The target is an Imm1 family immunity protein from Klenkia terrae: MSTGTDVTMTWDGDGDRDPLSAPTTTDLTAAIERLDGARWSLVTVHRADGDLVVGGSAARGLIVYADLGPGRCWTALGTDRAGEDEVELVAGGQPGNYPSRVVLGLDAAVAAAAAFLTTGSLAPEIGWEEN

The starting binder is a nanobody, numbered sequentially along its chain: QVQLQESGGGLVQAGGSLRLSCAASGRTDIIKMMAWFRQTPGKEREFVAAIILFGGATLYADSVKGRLTISRGNAKNTVSLQMNVLKPDDTAVYYCAASESMFRYKEEYWGQGTQVTVSS

This is the structural model for those sequences.
């Protein structure tokens, strides 16, 4: 199998504990499924070439951000890519008002995160808005 | 690296309105969030509102919901704080802050502040 990598995963539950090194897609899926917008509200995948953040609640809605470096930040788009209704979500312990166009369901958020974990790239089947 | 300049402060009667503005310059490509904080003498600086520059999410302290509104300004890398139905308790120095992170507790850049004074 391949040699070790610098890929890690962190989450907000018990604060920033020691990162999970070399997380699998199973590890990542379980972490995202656990998000409840309360005790657990943020999961971050760290790679040398960028970070991807998943926040919110698996049941109520998730946001996904990718930070690929200065001036190269992207927000994943849900199925209603023009939606402007506000959705209140808690990410990283912070309540926020998110436009509905950036709110994803669980399957889409997991797909976006898994693609980033394995390739470092934005999942091509998901829309992305550059900031 | 990043410079922040507030404007729009001043003296206003209770019940009135003010609009604060903050413009960022320098390395603005690294900024992910801009925010407003305020401080009254003898107290710690208090979070007021933030906007995440990508995705457009807004966050508010409970004490200001419904009266104060953060939005992006007309110019790039500018944010505004619309302040309505002002009360004497809103009297404070208002600081613009910016962060390379999406979370307010990592604000790395601060403006010099603009005084808002609300009189009866």
């Amino acid at each position: 199998m391949s040699t070790g990598t610098d890929v890690t995963m962190t989450w907000d539950g018990d604060g920033d504990r020691d990162p999970l090194s070399a997380p699998t897609t199973t590890d990542l899926t379980a972490a995202i499924e656990r998000l409840d917008g309360a005790r657990w509200s943020l999961v971050t995948v760290h790679r040398a070439d960028g970070d991807l953040v998943v926040g919110g609640s698996a049941a109520r809605g998730l946001i996904v951000y990718a930070d690929l470096g200065p001036g190269r930040c992207w927000t994943a788009l849900g199925t209603d890519r023009a939606g402007e209704d506000e959705v209140e979500l808690v990410a990283g312990g912070q309540p926020g008002n998110y436009p509905s166009r950036v709110v994803l369901g669980l399957d889409a958020a997991v797909a976006a995160a898994a693609a980033f974990l394995t390739t470092g790239s934005l999942a091509p089947e998901i829309g992305w808005e550059e900031n | 690296q990043v410079q922040l300049q507030e404007s729009g402060g001043g003296l206003v009667q209770a019940g009135g309105s003010l609009r604060l503005s903050c413009a960022a310059s320098g390395r603005t490509d690294i900024i992910k969030m801009m925010a407003w904080f305020r401080q009254t003498p003898g107290k710690e600086r208090e979070f007021v509102a933030a906007i995440i520059l990508f995705g457009g999410a807004t966050l508010y302290a409970d004490s200001v919901k419904g009266r104060l509104t953060i939005s992006r300004g007309n110019a790039k890398n500018t944010v505004s704080l619309q302040m309505n139905v002002l009360k004497p308790d809103d009297t404070a120095v208002y600081y613009c802050a910016a962060s390379e992170s999406m979370f307010r507790y990592k604000e790395e850049y601060w403006g010099q502040g603009t005084q808002v004074t609300v009189s009866s």

Every structure and effect described here comes from computer prediction, not measurement.

The binder's Thr58, in CDR2, makes backbone hydrogen bonds with the target's Asn97. Is Thr58→His predicted to be better than, worse than or tied with the parent, meaning the best design so far?

Worse. His58 keeps those bonds and adds one to the target's Glu86, while the binder's Asp29 and Ile30 lose contact with target Gly71 and Pro70. The extra bond brings no net gain, and the contacts do not settle why. Thr58 stays.

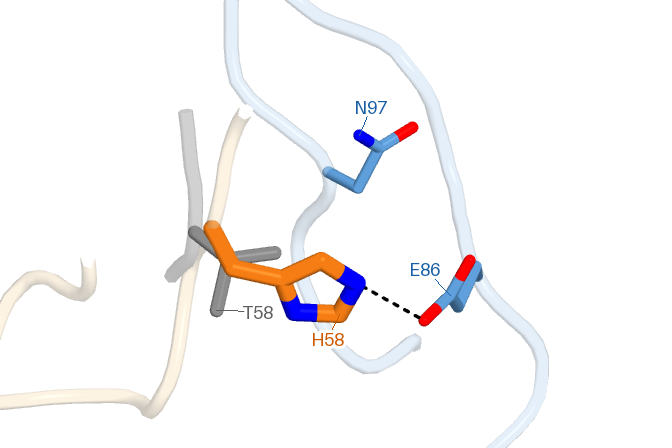
Thr58→His beside the target's Glu86 and Asn97, with the old side chain gray, the new one orange and target residues blue. The close-ups each come from a single predicted structure, whose polar contacts are dashed; the description keeps to bonds found in a majority of the models.

In CDR1, Asp29 rests on the target's Pro70 and pairs backbones with Gly71; in CDR2, Leu59 lies against target Gln94 and Pro95. Does Asp29→Tyr + Leu59→Gln strengthen or weaken the predicted complex?

It weakens it greatly, and no reliable binding arrangement emerges. Glutamine may be too polar for leucine's place, or tyrosine too bulky for aspartate's. Both replacements are dropped.

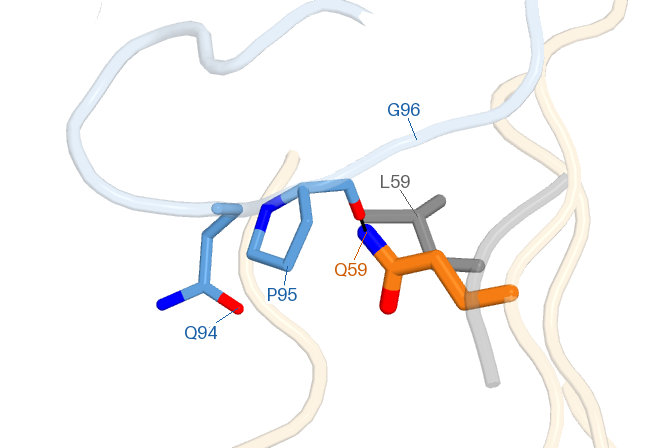
Leu59→Gln with the target's Gln94, Pro95 and Gly96.

Also in CDR2, Leu53 grazes the target's Asn131 and Ala57 sits against its Tyr98. Does Leu53→Gln + Ala57→Gln do anything to predicted binding?

Yes, it weakens it sharply, leaving the binder's placement uncertain. A long polar chain may not fit where alanine's methyl meets the ring, though losing Leu53 could also matter. The parent stands.

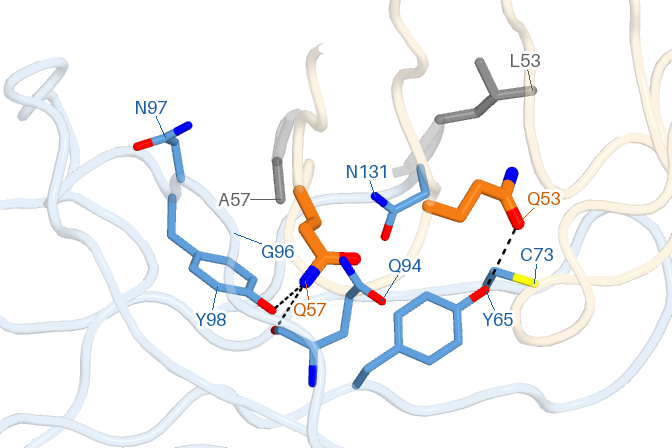
Leu53→Gln + Ala57→Gln amid target residues including Tyr65, Tyr98 and Asn131.

Ala57→Lys changes only the residue against the target's Tyr98. Which is expected to bind more tightly, this variant or the parent?

The parent, by far; the variant has no dependable modelled position. This replacement is damaging by itself, and together with the glutamine result it suggests that the site wants a small, nonpolar side chain. Ala57 remains.

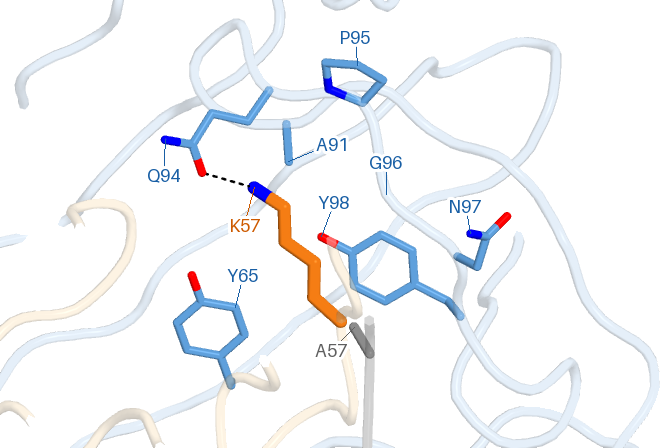
Ala57→Lys near the target's Tyr65, Asn97 and Tyr98.

CDR2's Ile52 lightly touches the target's Tyr65 and Tyr98, while Phe54 nestles against target Tyr65, Cys73 and Asn131. If Ile52→Leu + Phe54→Asp were the only difference from the parent, would predicted binding stay the same?

No, it would fall steeply, with no trustworthy complex to inspect. Trading a broad ring for a short, charged group is the likelier cause, but the change of shape at 52 cannot be excluded. Neither is kept.

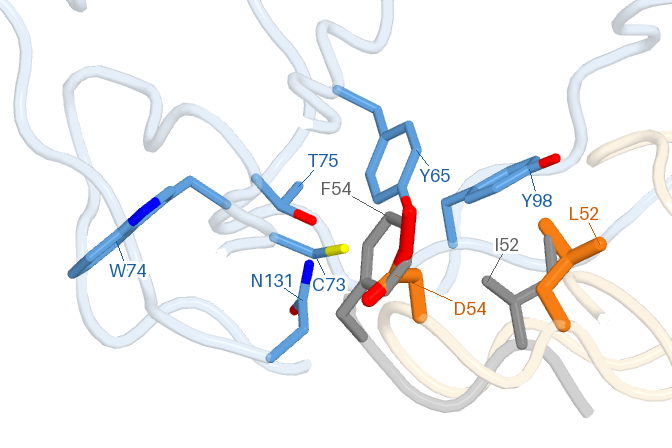
Ile52→Leu + Phe54→Asp among target residues including Tyr65, Cys73, Tyr98 and Asn131.

Gly55, in CDR2, only skims the target's Thr75, Pro99, Arg101, Val102 and Glu129. Does Gly55→Ile strengthen predicted binding?

Yes, it does. Ile55 settles against the target's Tyr65 and Tyr98, probably filling a gap that glycine leaves open and covering aromatic surface with a hydrophobic chain. The gain comes although Arg104 loses a backbone hydrogen bond to target Gln94, and Asp29 and Ile30 lose their hold on Gly71 and Pro70, so those contacts seem dispensable. This variant becomes the parent.

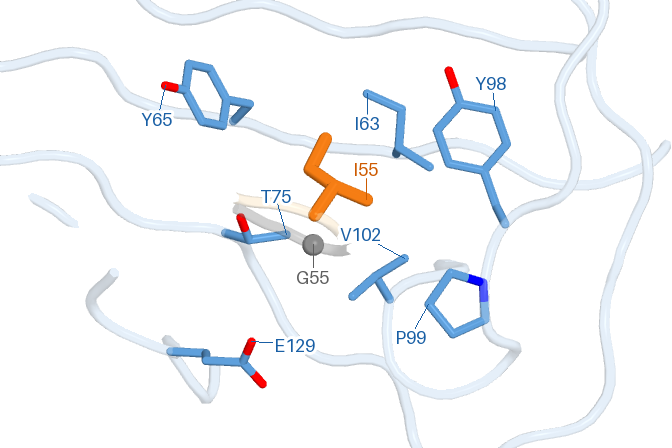
Gly55→Ile with target residues including Tyr65, Thr75, Tyr98 and Pro99.

Met33, in CDR1, brushes the target's Gln94, and Phe103, in CDR3, presses on target Leu42, Val53, Ile63 and Ala91. Would you call Met33→Ser + Phe103→Asn better, worse or a tie in predicted binding?

Much worse, and the binder cannot be placed with confidence. A small amide is probably a poor substitute for a phenyl ring on so hydrophobic a patch, though Ser33 may contribute. Both are discarded.

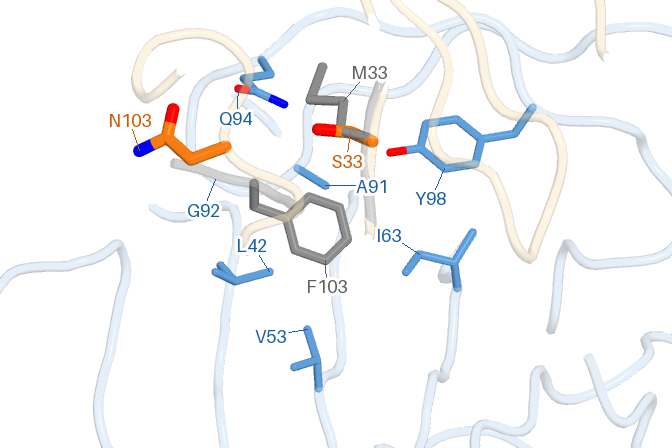
Met33→Ser + Phe103→Asn, laid onto the parent's pose, with target residues including Leu42, Val53, Ile63 and Ala91.

Phe54 now leans on the target's Tyr65 and Asn131, and nearby Gly56 has slight contact with target Asn97 and Pro99. Is the modelled complex strengthened or weakened by Phe54→Thr + Gly56→Tyr?

It is greatly weakened. Thr54 holds only Asn131, and Tyr56 finds no lasting partner. Ile52 and Leu59 gain some packing, but Ile55 leaves Tyr65, Lys32 loses its salt bridge to target Asp67, and Met102 loses a backbone hydrogen bond to Gln94. Removing the ring, replacing the flexible glycine, or both may shift the loop. The parent is unchanged.

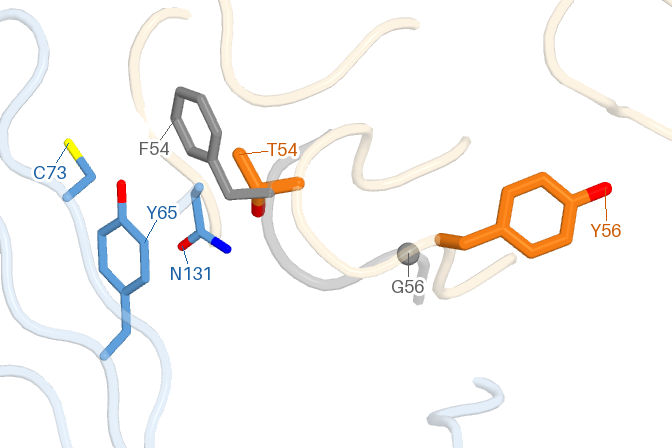
Phe54→Thr + Gly56→Tyr by the target's Tyr65, Cys73 and Asn131.

With Phe54 on the target's Tyr65 and Asn131, and Leu59 on its Gln94, does Phe54→Tyr + Leu59→His have any effect on predicted binding?

Yes, it weakens it. Tyr54 keeps both partners and adds Cys73, His59 lies on Pro95 and hydrogen bonds to its backbone, and Ile55 reaches Thr75. However, Met102 loses its bond to Gln94 and Phe103 loses Val53. Gains in CDR2 may come at CDR3's expense, though neither replacement can be singled out. Both are set aside.

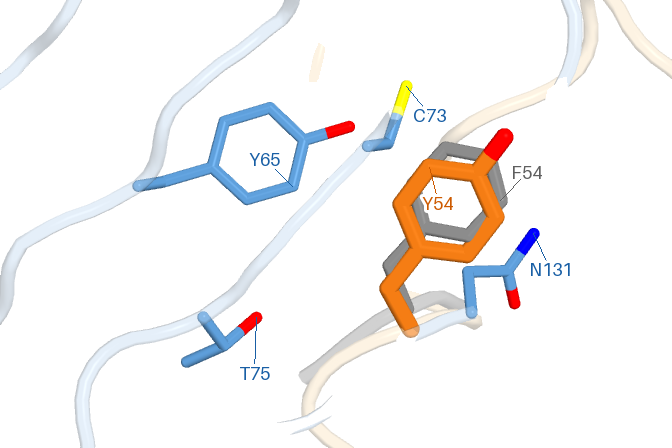
Phe54→Tyr with the target's Tyr65, Cys73, Thr75 and Asn131.

Phe103→Tyr adds a hydroxyl to the ring that contacts the target's Leu42, Val53, Ile63 and Ala91. Is the variant or the parent predicted to bind more tightly?

The parent, by a wide margin. Tyr103 retains Leu42 and Ala91 but loses Val53 and Ile63, and a new contact between Leu59 and target Pro95 does not compensate. The patch apparently rejects a polar group even on an aromatic ring, consistent with the asparagine result. Phe103 stays.

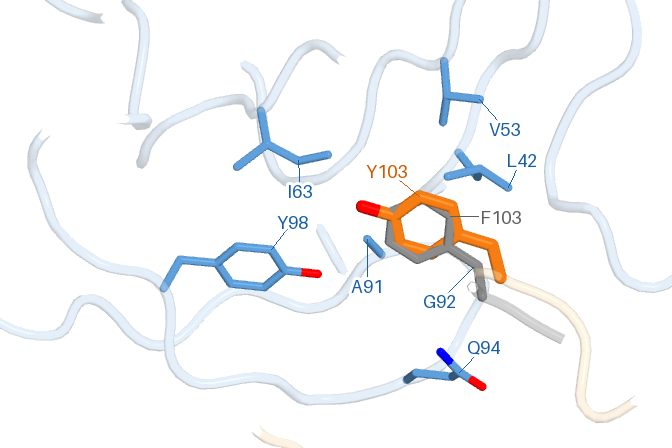
Phe103→Tyr beside target residues including Leu42, Val53, Ile63 and Ala91.

Asp29 now just grazes the target's Pro70 and Gly71, as Gly56 does its Asn97 and Pro99. Would predicted binding hold steady with Asp29→Phe + Gly56→Phe?

No, it would drop sharply. Phe29 rests on Pro70, but Phe56 merely brushes Asn97, Arg101, Glu129 and Asn131. Phe54 gains a backbone hydrogen bond to Asn131, while Met102 loses its own to Gln94. Aromatic rings have fared badly twice at each position, perhaps by distorting the loops, but always alongside another replacement. Neither is carried forward.

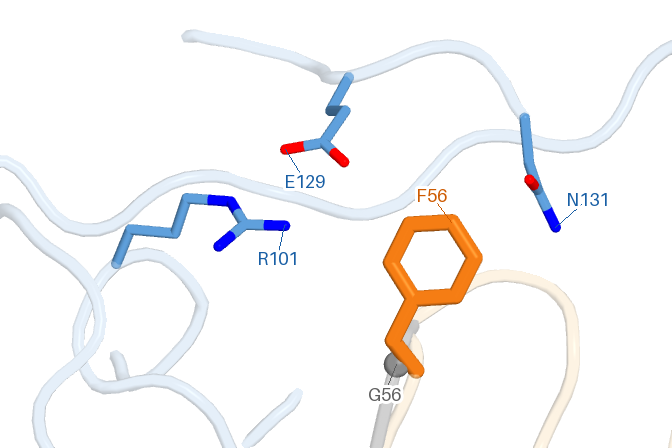
Gly56→Phe near the target's Arg101, Glu129 and Asn131.

Phe54 still lies against the target's Tyr65 and Asn131. Does Phe54→His make predicted binding stronger?

Yes. His54 keeps both contacts, adds Cys73, and hydrogen bonds to Tyr65 and Asn131. A compact ring with polar nitrogens seems to suit this partly polar site: aspartate and threonine lack the flat surface, and tyrosine's polar group sits farther out, although those three were only tried in pairs. His54 joins Ile55 in the parent.

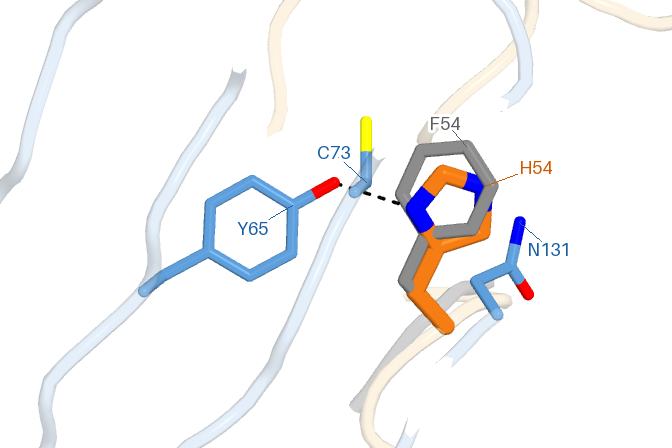
Phe54→His with the target's Tyr65, Cys73 and Asn131.

In CDR3, Tyr105 scarcely reaches the target's Gln94, and Glu107 has no consistent target contact. Does Tyr105→Pro + Glu107→Tyr come out better, worse or tied in the prediction?

Better. Pro105 still only grazes Gln94 and Tyr107 has no regular partner, so the contacts do not explain the gain. Proline might stiffen the loop, or losing a negative charge might help, but the two effects cannot be separated. Both enter the parent.

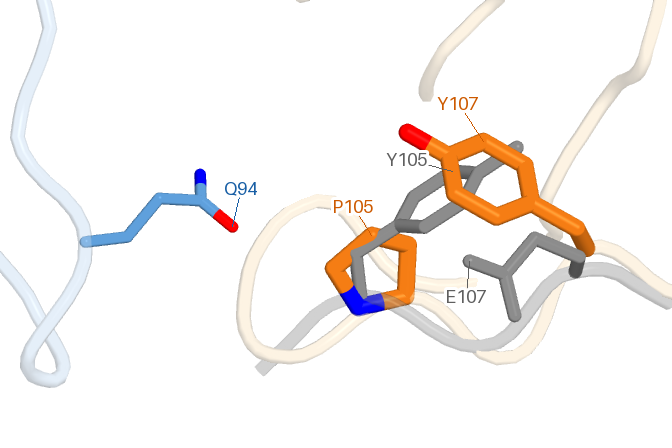
Tyr105→Pro + Glu107→Tyr with the target's Gln94.

Phe103 now sits on the target's Leu42, Ala91 and Gly92, and Arg104 again makes a backbone hydrogen bond to target Gln94. Should Phe103→Lys + Arg104→Leu strengthen or weaken the computed complex?

It weakens it severely, and no convincing arrangement is found. Lysine would bring a charge to a patch that seems to refuse even a hydroxyl, though Leu104 may share the blame. The parent keeps both residues.

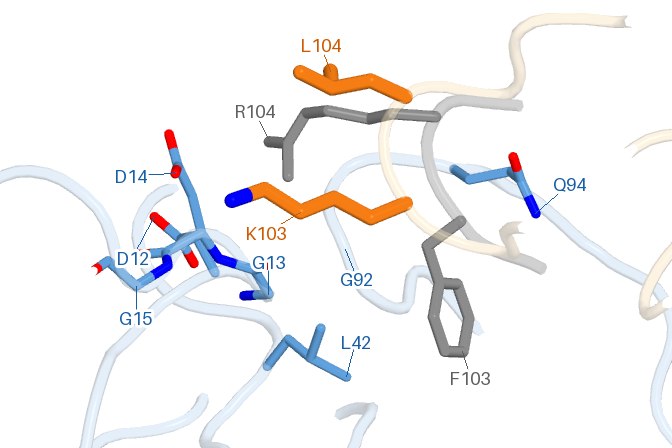
Phe103→Lys + Arg104→Leu, laid onto the parent's pose, with target residues including Asp12, Leu42, Gly92 and Gln94.

Lys32, in CDR1, lies along the target's Tyr65 and forms a salt bridge with its Asp67. Does Lys32→Phe change predicted binding at all?

Yes, it weakens it. Phe32 touches Cys73 instead, and Leu59 picks up target Pro95. Extra packing apparently cannot make up for losing both the charge pair and the Tyr65 contact. Lys32 stays.

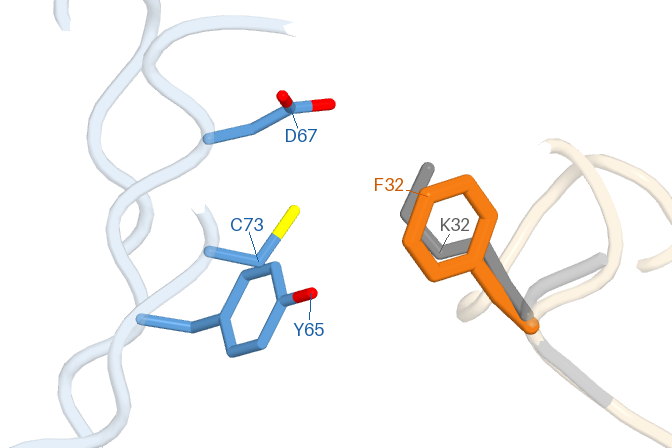
Lys32→Phe by the target's Tyr65, Asp67 and Cys73.

The best design carries Phe54→His + Gly55→Ile + Tyr105→Pro + Glu107→Tyr. Its interface is modelled with confidence, and it is predicted to bind far better than the starting nanobody.

Its sequence is: QVQLQESGGGLVQAGGSLRLSCAASGRTDIIKMMAWFRQTPGKEREFVAAIILHIGATLYADSVKGRLTISRGNAKNTVSLQMNVLKPDDTAVYYCAASESMFRPKYEYWGQGTQVTVSS

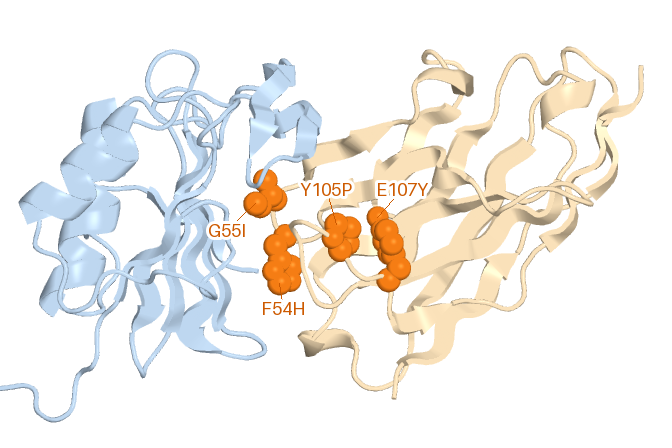
The final complex, with the target pale blue, the binder pale orange and side chains that differ from the start as orange spheres.

The predictions favor a binder that covers the target's Tyr65 and Tyr98. On the binder, that means a hydrophobic isoleucine at 55 touching both, a small alanine at 57 against Tyr98, and a compact, hydrogen-bonding histidine at 54 beside Tyr65, Cys73 and Asn131. Met102 also covers Tyr65, as does Lys32, whose positive charge pairs with Asp67. The hydrophobic patch around the target's Leu42 and Ala91 prefers an unsubstituted phenyl ring at 103. Backbone hydrogen bonds from Thr58 to Asn97, and from Met102 and Arg104 to Gln94, complete the interface along with Leu59 on Gln94. Pro105 and Tyr107 are favored as a pair, for unclear reasons.

The predictions disfavor polar or charged groups at 103, long polar chains at 57, histidine at 58 and trading away the salt bridge at 32. On weaker evidence from paired replacements, they also discourage aromatic rings at 29 and 56, small polar residues at 54 and polar substitutes for Leu59. Added contacts alone are a poor guide here, since several variants gain them while their predicted binding falls.